User: This site on ketosteroid isomerase from Oscillatoriophycideae mixes greasy side chains with charges of both signs. How does a nanobody cover the former while accommodating the latter?

Target: MSPTEIEQLLIQYYHQVATLNPENWLQTFAEDALVYDPVGKPPLNVQQDAHKFFEILSKFYDKLDVTPEKIFVAGHAAAVNWKMNVVTKNGRTAEAEGIAIIEFNEAGKIQKLQSYWDEAAMKAKLMG

Starting nanobody: QVQLVESGGGSVQAGGSLRLSCAASGSDDLIFEMGWYRQAPGKQRELVAAIDYFGVIDYADFVKGRFTISRDNAKNTVYLQMNSLKPEDTAVYYCKADPFRFGFSYSEEEYWGQGTQVTVSS

This is the structural model for those sequences.
């Protein structure tokens, strides 16, 4: 994939997160893809775990938006600076930002996604 | 890590009542759903009742209004008030907690208590 195609795929990827529905989100990934989000926690096995994961997200959030602020493409990988805005079912809001490192396979599917961000700080905002 | 401490089990005559409680402790983890499961000897573990952070409740059909689940989010504690107990309610009752996953993280195993015995005599 060209750098422009990778950038467009990643813009669409983050847009599909806002649907809170696993079907389109799953299409961006390789069959054995792993998501580390945040890094330091055990990974999500995308094909195995996506439906349960999105079910929980849908019960908790009215809105979960992640915006790619900057995308840097190199080889078969990209680094993304993203900003997240959420609204819970009971109307609480929070913002977070982080860095994702995304690796693609030869078929142009995401093989590995690693997100670096302070999940504990976000929990504190939503529980405070 | 989340630790679950159950209490309130014991023996009671049919028609009696018991109140179970389960407190979650550990670092300031968000727990989205808490609930009770039971397992009688030789049977599969089954849902009794669950309640999420927003107060949405799911009862098993066999509860038939006899049990009431409630939750104190400030204390991370779930309660099960069991009324009109029957001998078939005899089982080990397990507390379960499901942590919340932010963004796309799915890393936490569900947490289970050690179980508390409920025995209902005819």
């Amino acid at each position: 994939m060209s750098p422009t195609e990778i950038e467009q795929l990643l813009i669409q990827y983050y847009h599909q997160v806002a649907t809170l529905n696993p079907e389109n989100w799953l299409q961006t990934f390789a069959e054995d893809a792993l998501v580390y989000d945040p890094v330091g926690k055990p990974p999500l096995n995308v094909q195995q775990d996506a439906h349960k994961f999105f079910e929980i997200l849908s019960k908790f959030y009215d809105k979960l938006d992640v915006t790619p602020e900057k995308i840097f493409v190199a080889g078969h990988a990209a680094a993304v600076n993203w900003k997240m805005n959420v609204v819970t079912k009971n109307g609480r809001t929070a913002e977070a930002e982080g860095i994702a490192i995304i690796e693609f396979n030869e078929a142009g599917k995401i093989q590995k996604l690693q997100s670096y961000w302070d999940e504990a700080a976000m929990k504190a905002k939503l529980m405070g | 890590q989340v630790q679950l401490v159950e209490s309130g089990g014991g023996s009671v005559q049919a028609g009696g009542s018991l109140r179970l409680s389960c407190a979650a402790s550990g670092s300031d983890d968000l727990i989205f759903e808490m609930g009770w499961y039971r397992q009688a000897p030789g049977k599969q573990r089954e849902l009794v009742a669950a309640i999420d952070y927003f107060g949405v409740i799911d009862y098993a059909d066999f509860v038939k209004g006899r049990f009431t689940i409630s939750r104190d989010n400030a204390k991370n504690t779930v309660y099960l008030q069991m009324n009109s107990l029957k001998p078939e309610d005899t089982a080990v009752y397990y507390c379960k907690a499901d942590p919340f996953r932010f963004g796309f993280s799915y890393s936490e195993e569900e947490y289970w208590g050690q179980g508390t015995q409920v025995t209902v005599s005819s």

Model: We can compare each mutant with the template, meaning the best design so far. All structures and outcomes here are computer predictions, untested by experiment. Numbering is sequential along each chain, not by an antibody scheme.

User: What does F100Y+S105D do in the binder's CDR3 loop?

Model: It scores below the template. Phe100 lies against target Ile56, Leu57, Phe60 and Tyr61, and Ser105 hydrogen-bonds to target Asp37. The mutant cannot be placed reliably, so its contacts are unknown. A hydroxyl in a greasy patch or an acid beside an acid could be responsible.

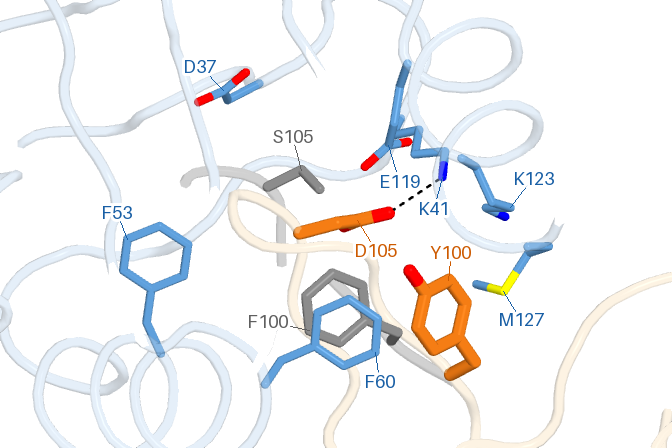
F100Y+S105D near target Asp37, Phe53 and Phe60, with old side chains gray, new ones orange and target residues blue. Dashes in these pictures mark polar contacts in a single prediction; the text counts only contacts that most of the models share.

User: And F54L, in CDR2?

Model: This is predicted to weaken binding. The binder's Phe54 rests against target Phe60, Lys89 and Asn90, and leucine yields no dependable pose. The broad, flat ring may cover that surface better.

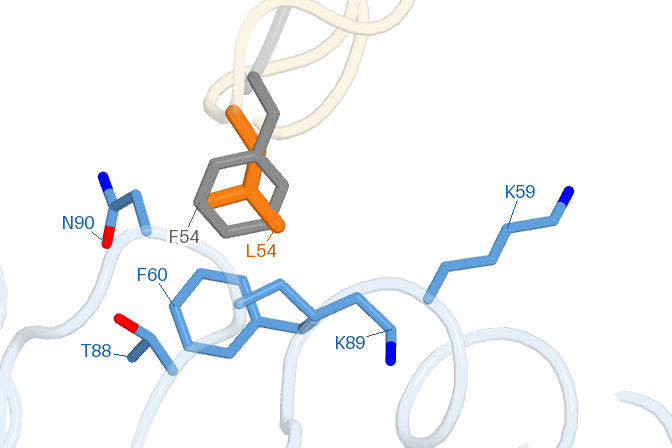
F54L with target Phe60, Lys89 and Asn90.

User: What about S105D alone?

Model: It also scores below the template, again with uncertain placement. Replacing serine's hydroxyl with a carboxylate probably brings repulsion from target Asp37.

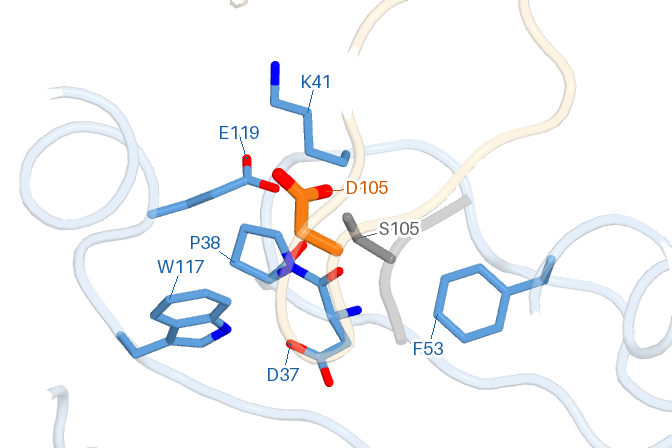
S105D laid onto the template's pose, with target Asp37, Lys41 and Glu119.

User: How does S107T+E108Y fare in CDR3?

Model: The mutant is expected to be a stronger binder and becomes the template. Neither old residue touches the target consistently. Now Thr107 hydrogen-bonds to the backbone of target Pro43, and Tyr108 lies against target Lys52 and Ile56, whose carbon chains suit a ring. Either change could account for the gain.

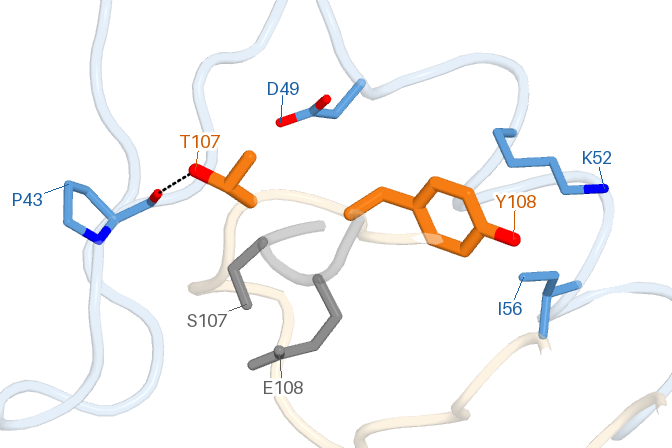
S107T+E108Y with target Pro43, Lys52 and Ile56, the old binder laid onto the new pose.

User: What happens next door with Y106G?

Model: It scores above the template and is carried forward. Gly106 keeps the backbone hydrogen bond to target Pro42 but gives up tyrosine's contact with target Phe53, while binder Ser105 loses its backbone bond to target Asp37. These losses don't explain the improvement, though glycine may relieve strain in the loop.

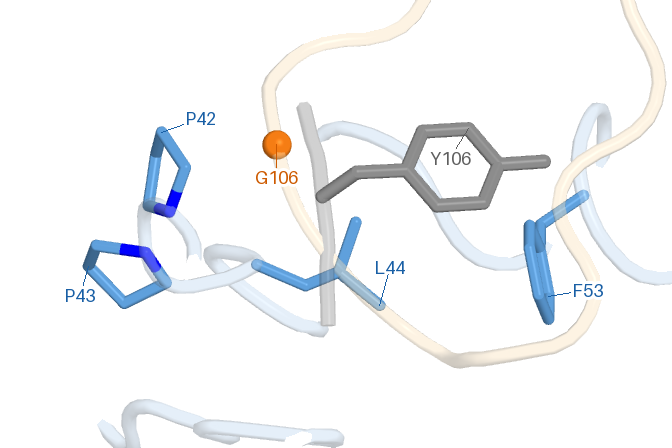
Y106G with target Pro42, Leu44 and Phe53.

User: And F54L+S105D on this template?

Model: The pair is predicted to weaken binding. Leu54 retains phenylalanine's neighbors, target Phe60, Lys89 and Asn90. Where Ser105 simply touches target Lys41, Asp105 forms a salt bridge with it, but also approaches target Glu119. Repulsion there may offset the bridge, though both changes score lower individually on the starting design.

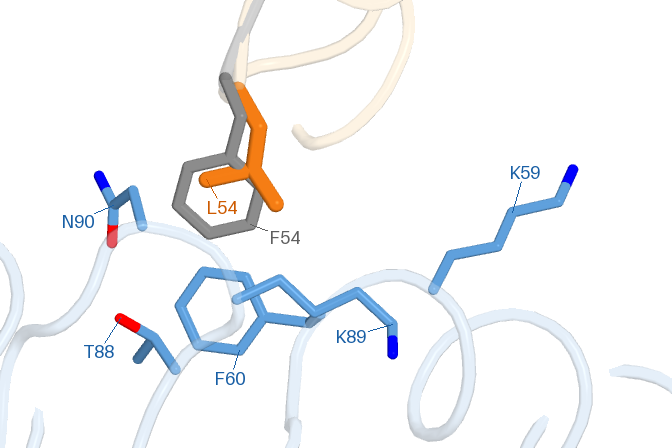
F54L with target Phe60, Lys89 and Asn90.

User: What does F100I+F104P do in CDR3?

Model: It scores about level, so the template stays. Ile100 keeps target Ile56 and Phe60 but loses Leu57 and Tyr61. Phe104 contacts target Trp25, Asp37, Leu44, Phe54 and Leu57, whereas Pro104 occupies a different hydrophobic patch, formed by target Tyr14, Val66, Trp82 and Met84. Gains and losses may cancel.

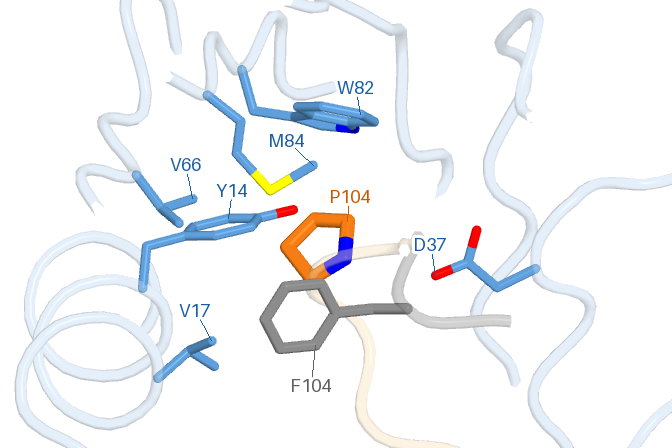
F104P with target Tyr14, Val66, Trp82 and Met84, the old binder laid onto the new pose.

User: What about F54D in CDR2?

Model: A weaker binder is expected. Asp54 still touches target Asn90 and gains a salt bridge to target Arg92, but loses the ring's contacts with target Phe60 and Lys89. An exposed ion pair seems a poor trade for that coverage.

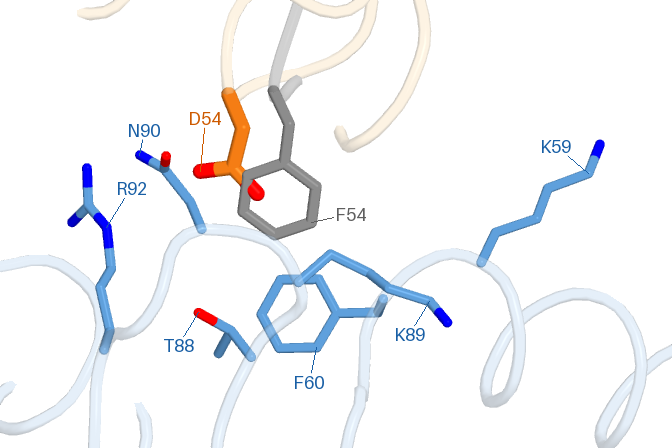
F54D with target Phe60, Lys89, Asn90 and Arg92.

User: And L30F+Y53F, across CDR1 and CDR2?

Model: Predicted binding is essentially unchanged, and the template stays. Binder residue 30 meets target Phe60 and Met127 either way, and binder residue 53 still touches Met127 without its hydroxyl. Nonpolar contact appears to matter more here than exact shape.

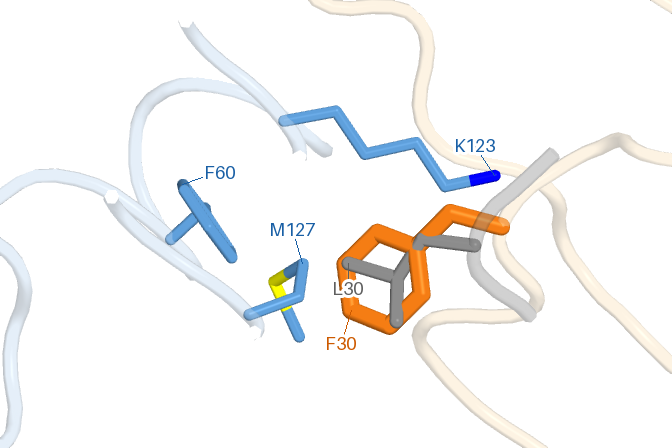
L30F with target Phe60 and Met127.

User: How does F104P+T107G fare?

Model: It scores above the template and replaces it. The pose shifts, with Pro104 leaving phenylalanine's site around target Trp25 and Leu57 for Val66, Trp82 and Met84. Residue 107 only grazes the target, before and after. Binder Asp29 gains a salt bridge to target Lys41, although like charges also draw closer and some backbone hydrogen bonds disappear. Glycine's flexibility may help the rigid proline settle, but neither change is tested alone.

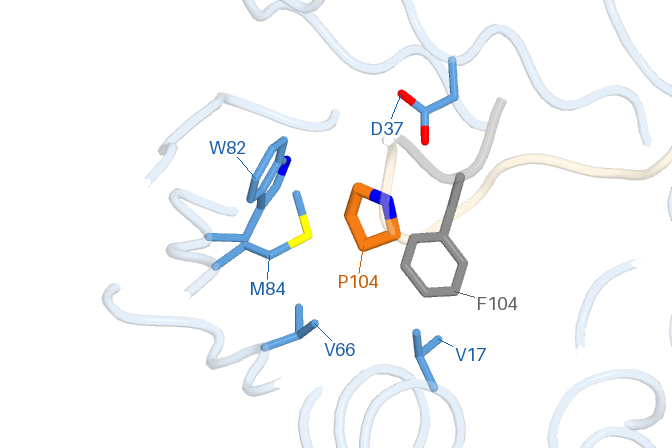
F104P with target Val66, Trp82 and Met84, the old binder laid onto the new pose.

User: What about R101Y+Y108T in CDR3?

Model: This mutant scores far below the template. Despite their like charges, Arg101 lies along target Lys41, also touching Leu44 and hydrogen-bonding to the Pro42 backbone. Tyr101 hardly reaches the target. Thr108 keeps target Lys52 and Phe53 but loses Asp49 and Ile56, and binder Pro104 loses target Trp82. The loop probably loosens on both sides, with the blame hard to divide.

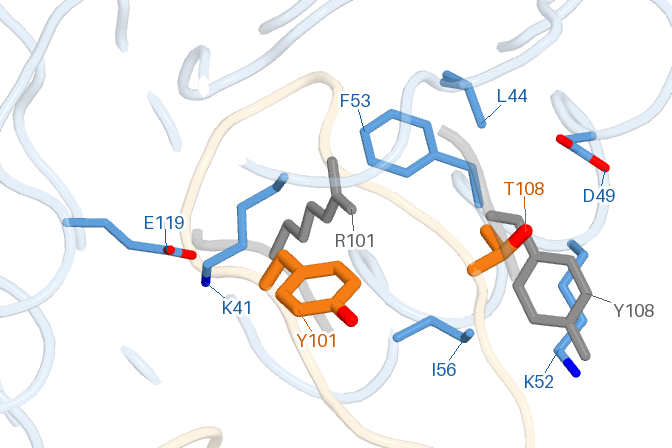
R101Y+Y108T with target Lys41, Leu44, Lys52 and Ile56.

User: And F32M in CDR1?

Model: It makes little difference to the prediction and is not kept. Methionine meets the same target residues as phenylalanine, Ile56, Lys59 and Phe60, suggesting that a flexible nonpolar chain can stand in for the ring.

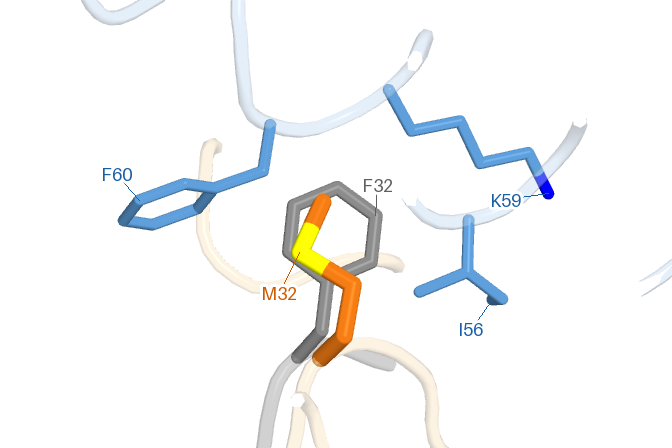
F32M with target Ile56, Lys59 and Phe60.

User: What does G106M+G107S do?

Model: It is predicted to weaken binding. Both glycines only brush the target, whereas Met106 reaches target Val17, Phe53, Leu57 and Leu64, and Ser107 meets target Leu44. The added contacts don't explain the drop, but the loop may need a glycine's backbone freedom here.

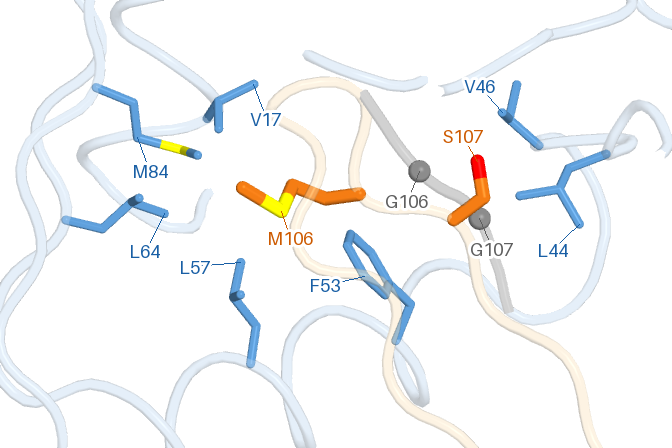
G106M+G107S with target Val17, Leu44, Phe53 and Leu57.

User: And R101H+G107V?

Model: The two together score about the same as the template, which stays. His101 loses arginine's hydrogen bond to target Pro42 and only skims Lys41, while Val107 gains nonpolar contact with target Val35 and Leu44. These effects may balance, and neither arginine nor this glycine looks indispensable.

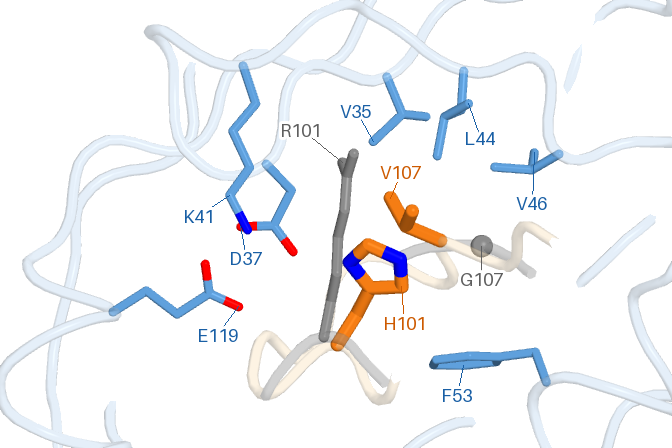
R101H+G107V with target Val35, Lys41 and Leu44.

User: How does F102H+Y108E fare in CDR3?

Model: A much weaker binder is expected, with no trustworthy pose. In the template, Phe102 nestles among target Phe60, Trp117 and the helix from Glu119 to Met127, while Tyr108 covers target Asp49, Lys52, Phe53 and Ile56. Making both positions more polar probably sacrifices hydrophobic burial, and Glu108 could repel Asp49.

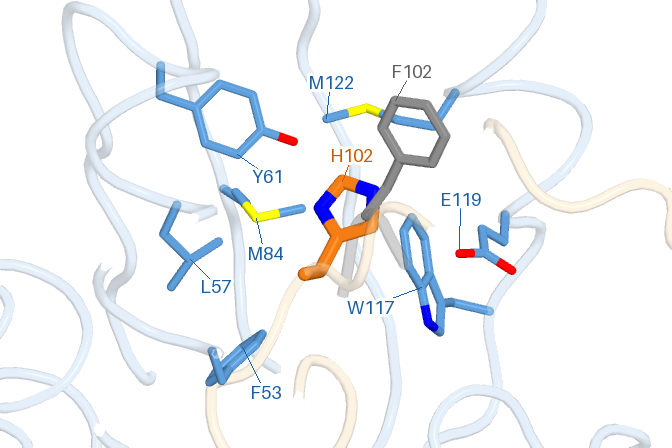
F102H laid onto the template's pose, with target Trp117, Glu119 and Met122.

User: What about F102L?

Model: Leucine is predicted to strengthen binding, and this mutant becomes the template. It keeps the backbone hydrogen bond to target Glu119 and the contacts with Met122, Lys123 and Leu126, but gives up Phe60, Trp117 and Met127. Meanwhile, binder Pro104 reaches target Tyr14, and binder Tyr53 moves from target Met127 to Phe60. A smaller, still nonpolar side chain may let the loops seat better.

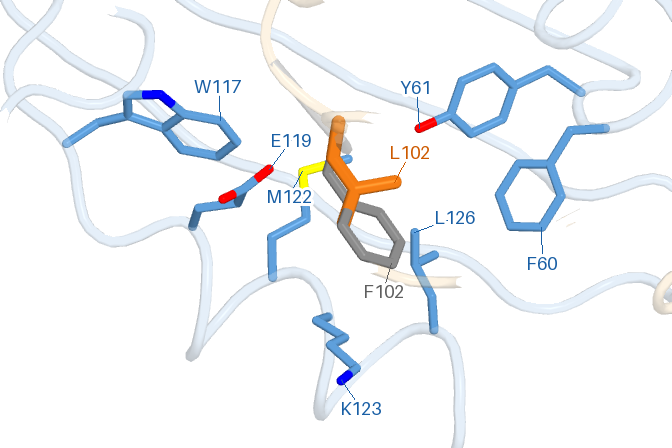
F102L with target Glu119, Met122, Lys123 and Leu126.

User: Which design comes out best overall?

Model: The one carrying F102L+F104P+Y106G+S107G+E108Y. It scores far above the starting nanobody, and its interface is predicted with confidence.

Final nanobody: QVQLVESGGGSVQAGGSLRLSCAASGSDDLIFEMGWYRQAPGKQRELVAAIDYFGVIDYADFVKGRFTISRDNAKNTVYLQMNSLKPEDTAVYYCKADPFRLGPSGGYEEYWGQGTQVTVSS

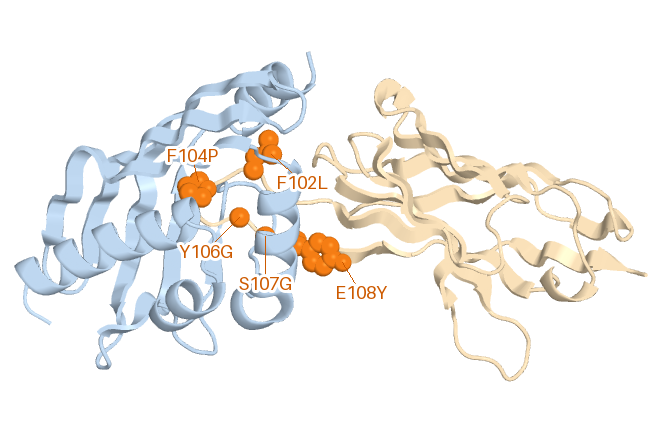
The final complex, with the target pale blue, the binder pale orange and side chains that differ from the start as orange spheres.

User: So what does this target want from a binder?

Model: The predictions favor well-fitted hydrophobic contact, largely from CDR3. Binder Leu102 lies along the target helix bearing Met122 and Leu126, Pro104 sits among target Tyr14, Val66, Trp82 and Met84, and Tyr108 covers target Lys52, Phe53 and Ile56, though the last two binder positions are never varied alone. Glycine is favored at 106, while 107 appears more tolerant.

Around target Phe60, the predictions favor phenylalanine at binder position 54 and nonpolar side chains at 30, 32 and 100, where there is some latitude in shape. Polar anchoring comes from binder Ser105 and Arg101, which hydrogen-bond to the target's Asp37 region, and from Asp28 and Asp29, which pair with target Lys41.

They disfavor aspartate at binder position 105, leucine or aspartate at 54, and combinations that remove Tyr108. Extra contacts or a new salt bridge do not by themselves improve predicted binding at this site.